# Tuning an antibody against 14 kDa phosphohistidine phosphatase

The target is 14 kDa phosphohistidine phosphatase: MSALESVAEVQIDPDGVFKYILLSVTAGKSEQHRVIVRGTKSAEYHNHIFEKVNPEIQALGLECKCLGGGKIEHNSKDKKIRIFGESTGYGKADHSVAAEKLKKAYSDYEVTWSDDKK

The starting antibody Fv, with its heavy chain (HC) and light chain (LC) each numbered sequentially: VH: EVQLVQSGAEVKKPGESLKISCKGSGYSIIKDDVGWVRQMPGKGLEWMGDIFILVSFKTYSEKFKVQVTISADKSISTAYLQWSSLKASDTAMYYCAREMDSSGPYGRGQYAYWGQGTLVTVSS VL: DIVMTQTPLSLSVTPGQPASISCRSSQSVVADNGINFLHWYLQKPGQSPQLLIYKASNRASGVPDRFSGSGSGTDFTLKISRVEAEDVGVYYCSQSLQGLPTFGQGTKVEIK

Structure prediction before any mutation:
């Protein structure tokens, strides 16, 4: 399993409303890439997520780039995930891409998204 | 060292289509954000939009969103700016530019490398 | 859109004298983490723009130390401590918050 293939597509915290970012991960000069979702309640702002994730990716010999951000509302009791909002520093992520990956990881959930700020 | 090379000057009539290009000389730009900037004759700089070629992630200025199409061809490491129907008001110099720090947390919009420009003249 | 306003729009300077250009944004260009997304470019006659200062105060590679940037929030200044003939051209400030850059209208600097 390559280093790129070992990177989890989705890592988000359980229940709550929290910030997330979308990242592109690449290996050296290869055109191969993965798009990943990272979100955590502990992030006061979207850059905190990148600052945590970037060294982990670099330790694998990989590079990453933030593709924007937003927020996730994760409700495990009702099995619902809602994706919305944007990052002031990174801009709005393509929430449909995040939704696709979250739906794959949380296959028994209703996953929705909107371009709304709320 | 990478230089951005743009396609040559164009003289067009209103209503014609046009596609201009931007390519890295001796360097692949597919892992870079490439921006497009317009400069009308005697006027200042206007950001039009950008593309991260590797994943085709695009952002447009609201002013230009319906006026132009930004695209890329990964196989030849080339970014494009395209009009379906030119107007006389599209007469301008068009620059492509790339960012100095594409992997940093807030690296967008810091254009350290610029193409030579493509002059587009649209007249009847 | 964040409107960037430069003053003055034109500046005539005796060689060897200082020059100062002001840039004001219609809203803050500071990101969540305190970084000012404010940049300065020089376009010399007949040339493409070149980056001088990024993130308010950092000189780009190869830029002489006579160029300095300062400011925060909405008010920013570019200073040239001693203007030389090669410094003539149009100076633009730019903000890039949220990845949606806008430029000031430019300040033309000439030698008198």
């Amino acid at each position: 399993m390559s280093a790129l293939e070992s990177v989890a597509e989705v890592q988000i915290d359980p229940d709550g409303v929290f910030k997330y970012i979308l990242l592109s991960v690449t290996a050296g000069k290869s055109e191969q890439h993965r798009v990943i979702v990272r979100g955590t309640k502990s992030a006061e702002y979207h850059n905190h997520i990148f600052e945590k994730v970037n060294p982990e990716i670099q330790a694998l010999g990989l590079e990453c780039k933030c593709l924007g951000g937003g927020k996730i509302e994760h409700n495990s009791k009702d099995k619902k995930i809602r994706i919305f909002g944007e990052s002031t520093g990174y801009g709005k992520a393509d929430h449909s891409v995040a939704a696709e990956k979250l739906k794959k990881a949380y296959s028994d959930y209703e996953v929705t998204w909107s371009d709304d700020k709320k | 060292e990478v230089q951005l090379v743009q396609s040559g000057a164009e003289v067009k009539k209103p209503g014609e289509s046009l596609k201009i290009s931007c390519k890295g000389s001796g360097y692949s730009i597919i892992k870079d954000d490439v921006g497009w900037v317009r400069q009308m004759p005697g006027k200042g700089l206007e950001w039009m939009g950008d593309i991260f070629i590797l994943v085709s992630f695009k952002t447009y200025s609201e002013k230009f969103k319906v006026q132009v199409t930004i695209s890329a061809d990964k196989s030849i490491s080339t970014a494009y700016l395209q009009w379906s129907s030119l107007k006389a008001s599209d007469t301008a110099m068009y620059y492509c530019a790339r960012e100095m720090d594409s992997s940093g947390p807030y690296g967008r919009g810091q254009y350290a490398y610029w193409g030579q420009g493509t002059l587009v003249t649209v007249s009847s | 859109d964040i409107v960037m306003t430069q003053t003055p729009l034109s500046l005539s300077v005796t060689p060897g004298q200082p020059a100062s250009i002001s840039c004001r944004s219609s809203q803050s260009v500071v990101a969540d983490n305190g970084i000012n997304f404010l940049h300065w470019y020089l376009q010399k006659p007949g040339q493409s723009p070149q980056l001088l200062i990024y993130k308010a105060s950092n000189r780009a590679s190869g830029v002489p130390d006579r160029f300095s940037g300062s400011g925060s929030g909405t008010d920013f200044t570019l200073k040239i401590s001693r203007v030389e003939a090669e410094d003539v051209g149009v100076y633009y400030c730019s903000q890039s918050l949220q990845g949606l850059p806008t430029f000031g209208q430019g300040t033309k600097v000439e030698i008198k």

Every structure here, and every verdict on whether binding rises, falls or holds steady, comes from computation rather than experiment.

## CDR-H1 and CDR-H2

The starting design is our first template, the sequence on which replacements are made and against which they are judged. It cannot be placed reliably on the target, so its contacts are unknown. After HC K31E in CDR-H1, how well does it bind? Less well than before, the prediction says. The variant has no dependable placement either. Lysine to glutamate reverses a charge, so this loop may prefer a positive side chain here.

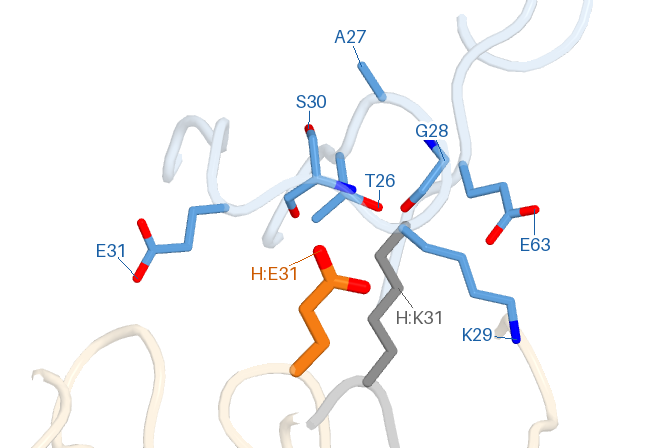
HC K31E, with the old side chain in gray, the new one in orange and target residues, including T26, G28 and E63, in blue. Dashes in these pictures mark polar contacts in a single prediction; the discussion ignores those that don't recur across predictions.

Does HC L54Y, which trades a CDR-H2 leucine for a larger aromatic residue, weaken binding? Yes, it is predicted to. The binding geometry remains uncertain, so excess bulk is only a possible explanation.

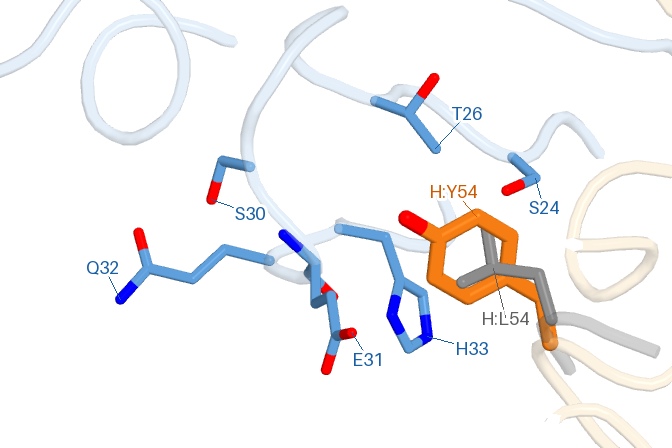
HC L54Y, with target residues including S24, T26 and H33.

HC L54E + HC S102D adds negative charge to both CDR-H2 and CDR-H3. Does this variant gain or lose affinity relative to the template? It loses predicted affinity. There are no trustworthy contacts to inspect, and this round alone cannot divide the blame.

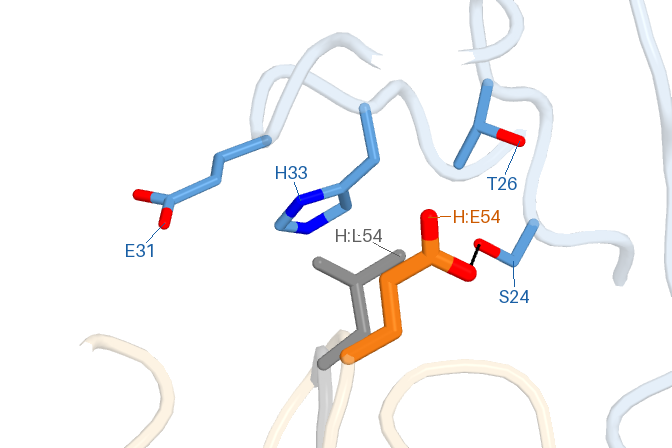
HC L54E from this pair, with target S24, T26, E31 and H33.

True or false: HC L54E on its own changes binding very little? False; modelled binding deteriorates. The glutamate is costly even without HC S102D. No clear complex emerges, but with tyrosine also faring poorly, the position may favor a moderately sized, nonpolar side chain.

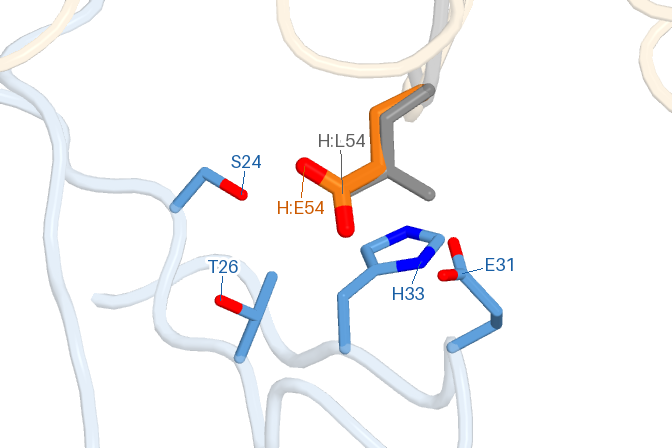
HC L54E alone, with target S24, T26, E31 and H33.

HC I30H + HC L54H replaces an aliphatic residue in each loop with a polar ring. How well does the antibody bind now? It is expected to bind less well than the template, and its position is again unresolved. Losing nonpolar surface could be the cause, though neither histidine is tested separately.

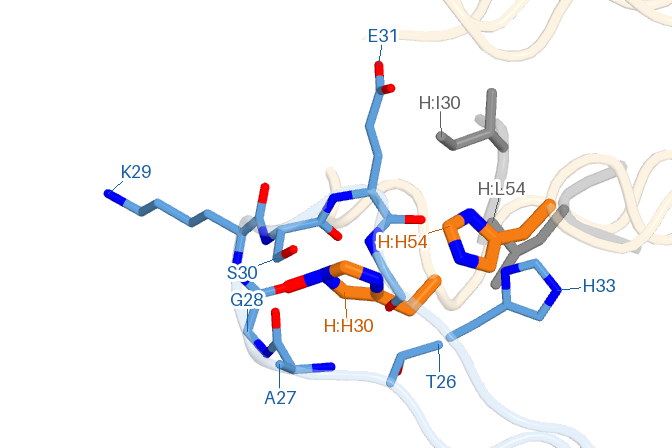
HC I30H + HC L54H, with target residues including T26, E31 and H33.

## CDR-H3 and CDR-L1

HC S103Y + HC Y106N adds a tyrosine at one point in CDR-H3 and removes one at another. Does that weaken binding? No, predicted binding looks unaffected, and the template stays as it is. Without a credible structure, we cannot tell whether both replacements are harmless or their effects cancel.

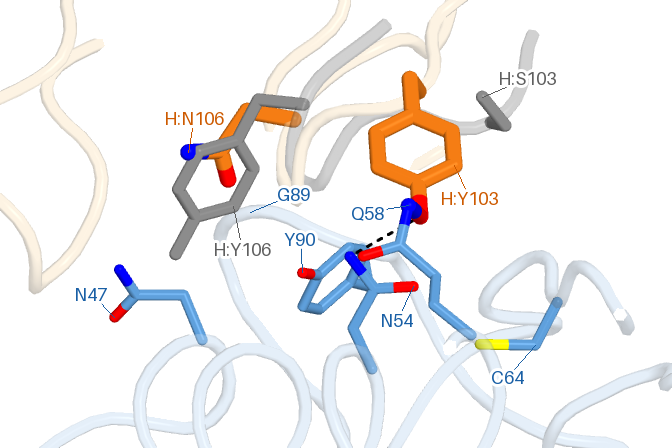
HC S103Y + HC Y106N, with target residues including N47, G89 and Y90.

LC D32Q swaps a CDR-L1 carboxylate for a longer, neutral amide. Is affinity gained or lost? Neither; computed affinity is about the same, so the aspartate stays. Since neither version settles convincingly on the target, this says little about what the position could do in a well-formed interface.

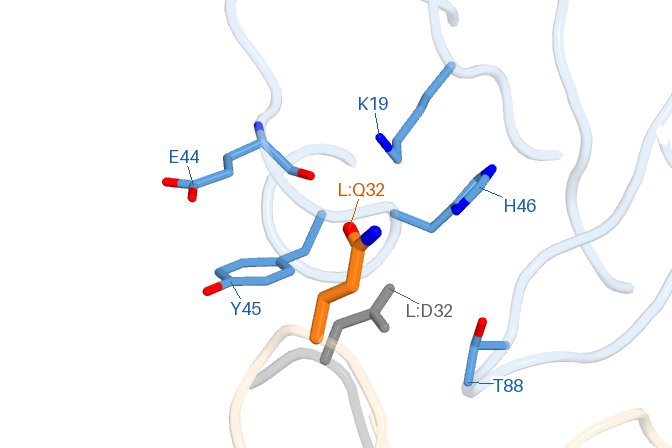
LC D32Q, with target residues including Y45, H46 and T88.

## Back to CDR-H2 and CDR-H1

True or false: HC V55N, a change from a small hydrophobic residue to a polar one in CDR-H2, makes little difference? False; predicted binding gets worse. The contacts remain unknown, but asparagine is harder to bury than valine unless it finds hydrogen-bond partners, which might account for the loss.

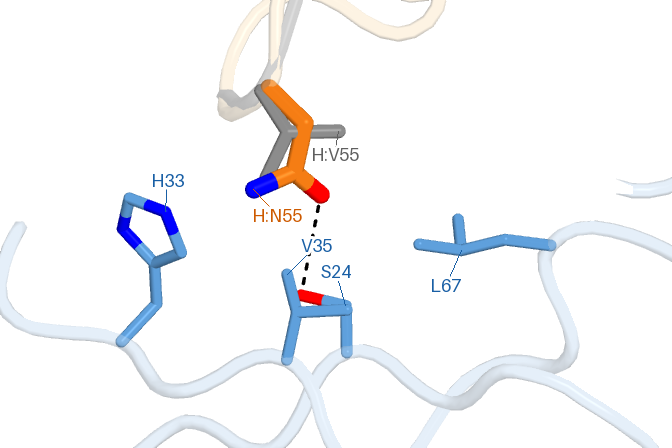
HC V55N, with target S24, H33, V35 and L67.

After HC I30E puts an acid in place of the CDR-H1 isoleucine, how well does the design bind? Probably less well, by the computation, which again offers no reliable geometry. Both variants with a polar residue here have lost ground, suggesting that the hydrophobic character of isoleucine is useful.

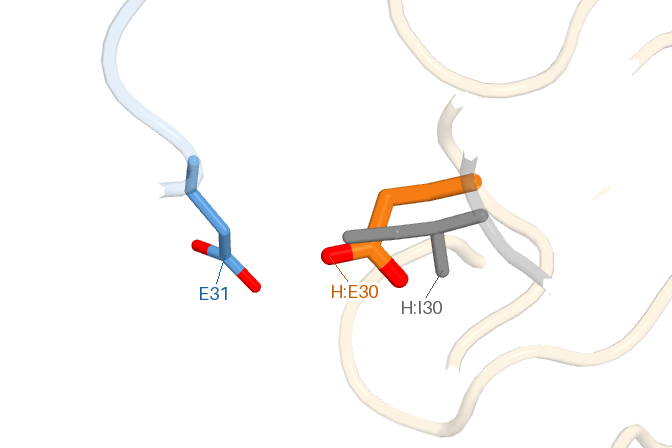
HC I30E, with target E31.

## CDR-H2 and the light-chain loops

HC F57Q + LC Q98F removes a phenylalanine from CDR-H2 and adds one to CDR-L3. The template is still the starting design, so neither old residue has known partners. Does the pair weaken binding? No, it greatly strengthens predicted binding, and this variant becomes the template.

The antibody now has a well-defined place on the target. HC Q57 rests against target L67 and hydrogen-bonds to its backbone, which a phenylalanine side chain cannot do. LC F98 lies along the target loop at E86, S87 and T88, and its backbone hydrogen-bonds to that of T88. An amide plausibly suits the available strand backbone while a broad ring covers the loop, but the credit belongs to the pair.

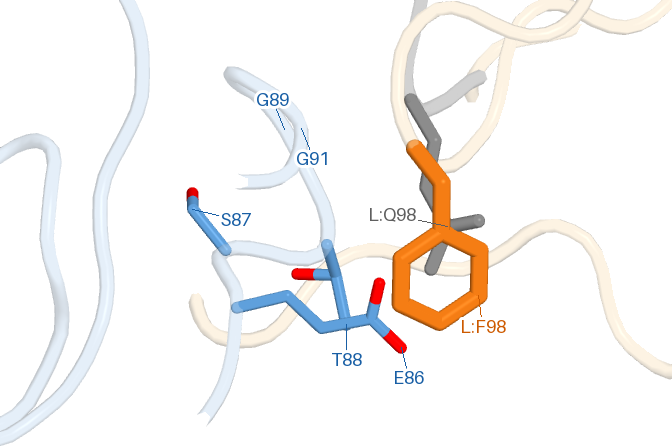
LC Q98F, with target E86, S87, T88, G89 and G91.

Next comes HC L54Y + LC D32H. In the template, HC L54 sits against target H33. LC D32 touches target Y45 and forms a network of hydrogen bonds with target H46 and T88. Does the variant gain or lose affinity? It is predicted to lose a great deal.

The antibody shifts to a different pose, with HC Y54 against target G89, and LC H32 touching target V97 and E100 and hydrogen-bonding to the latter. The larger rings may not fit the previous arrangement. HC L54Y is already unfavorable in the starting design, so the histidine's share of the damage is unclear.

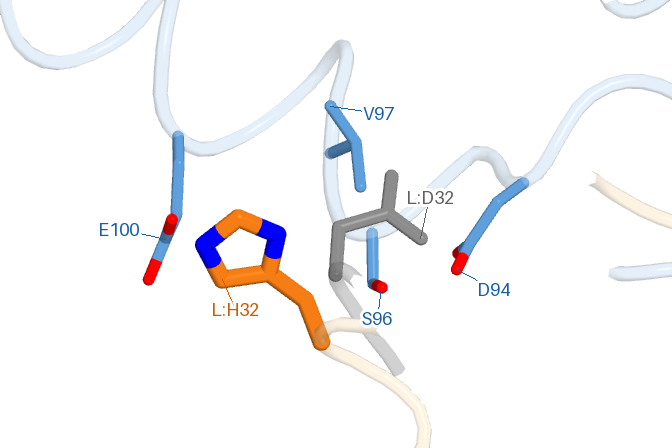
LC D32H, with the old binder laid onto the new pose beside target D94, S96, V97 and E100.

## The target strand around K65

HC D33F removes a CDR-H1 aspartate that forms a salt bridge with target K65. True or false: binding hardly changes? False; modelled binding improves, and the replacement joins the template.

HC F33 presses against target K65 and L67. Lysine has a long hydrocarbon stem beneath its charge, and with a leucine nearby it can present a greasy patch. Covering that patch is probably worth more than the salt bridge, whose partners must give up favorable interactions with water.

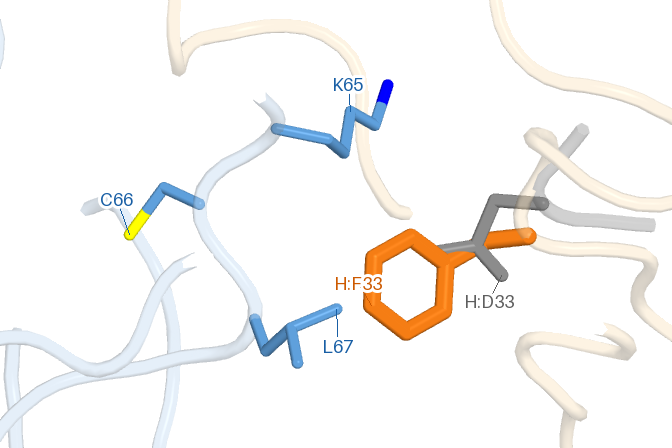
HC D33F, with target K65, C66 and L67.

## The target loop around T88

LC F98Y adds a hydroxyl to the ring lying along target E86, S87 and T88. How well does this version bind? About as well as before, according to the prediction, so the template keeps phenylalanine. Tyrosine preserves the packing and the backbone hydrogen bond to target T88, although LC D32 loses a hydrogen bond to that threonine. The shared ring seems to do the work.

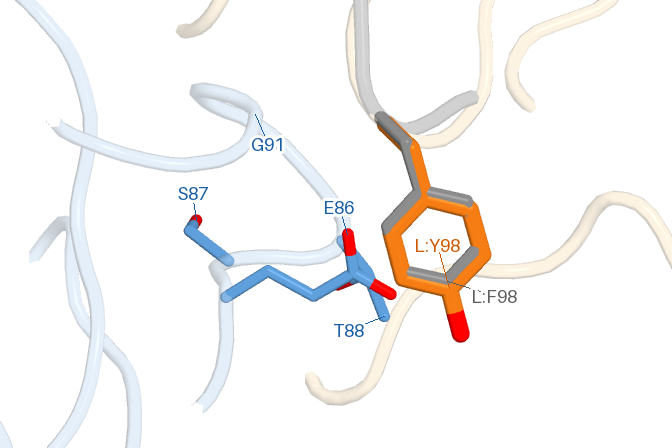
LC F98Y, with target E86, S87, T88 and G91.

Next door, LC G99 only grazes target G91. Does LC G99D weaken binding? Yes, predicted binding falls sharply.

LC D99 makes a backbone hydrogen bond with target T88, but brings its negative charge close to target E86. Meanwhile, LC A31 loses its contact with target T88, and LC D32 loses its side-chain and backbone hydrogen bonds to the same residue. Charge repulsion is a likely cause, perhaps compounded by adding a side chain where glycine had none.

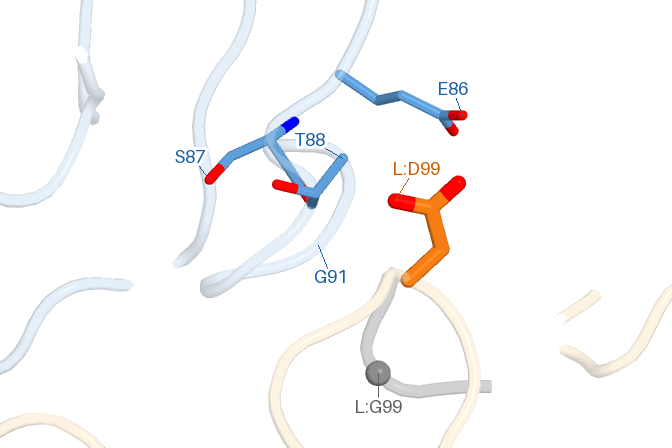
LC G99D, with target E86, S87, T88 and G91.

LC F37L shrinks a CDR-L1 residue that leans on target G89. Does affinity rise or fall? Computed affinity rises, and the replacement is carried into the template.

LC L37 only brushes target T88 and G89, but contacts shift elsewhere. HC V55 reaches target L67, and LC D32 gains a hydrogen bond to target H46 while losing one to T88. HC F33 and HC P105 lose their packing against target K65 and Y90, respectively. A smaller residue may let the antibody settle more comfortably, though these mixed changes do not clearly explain the gain.

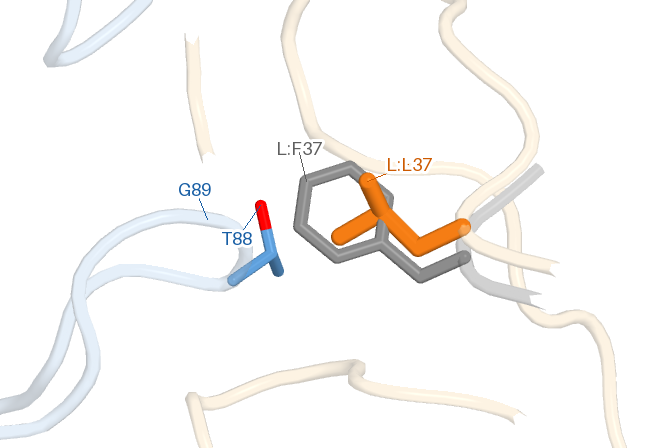
LC F37L, with target T88 and G89.

## The whole interface

The best design carries HC D33F + HC F57Q + LC F37L + LC Q98F. Its interface is modelled with confidence, and it is predicted to bind far better than the start.

Its sequence: VH: EVQLVQSGAEVKKPGESLKISCKGSGYSIIKDFVGWVRQMPGKGLEWMGDIFILVSQKTYSEKFKVQVTISADKSISTAYLQWSSLKASDTAMYYCAREMDSSGPYGRGQYAYWGQGTLVTVSS VL: DIVMTQTPLSLSVTPGQPASISCRSSQSVVADNGINLLHWYLQKPGQSPQLLIYKASNRASGVPDRFSGSGSGTDFTLKISRVEAEDVGVYYCSQSLFGLPTFGQGTKVEIK

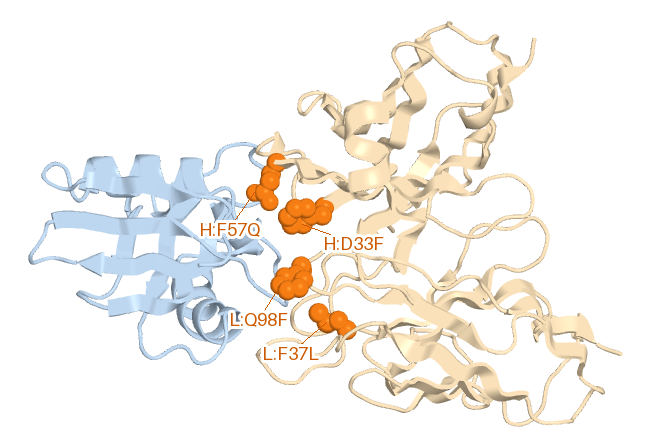
The final complex, with the target in pale blue, the binder in pale orange and side chains that differ from the start as orange spheres.

Along the target's strands, the predictions favor hydrophobic cover with polar partners alongside. HC F33, F52 and V55 gather around target L67, HC Q57 offers an amide to its backbone, and HC E99 pairs with target K65. Nearby, aliphatic residues appear best: HC L54 and V55 against target H33, and HC I30 against target E31. A positive HC K31 forms a salt bridge with target E63, which may explain the cost of reversing its charge.

At the target's E86 to Y90 loop, the predictions favor an aromatic ring at LC 98, glycine over aspartate at LC 99, and leucine over phenylalanine at LC 37. LC D32 links target H46 and T88 through hydrogen bonds. HC Y106 covers target N47, G89 and Y90, and HC R108 bonds to the target backbone at Y90, though no round isolates either residue.

The changes to avoid, on these predictions, are acids at HC 30, 31 or 54, tyrosine at HC 54, a polar amide at HC 55 and, especially, a negative charge beside target E86.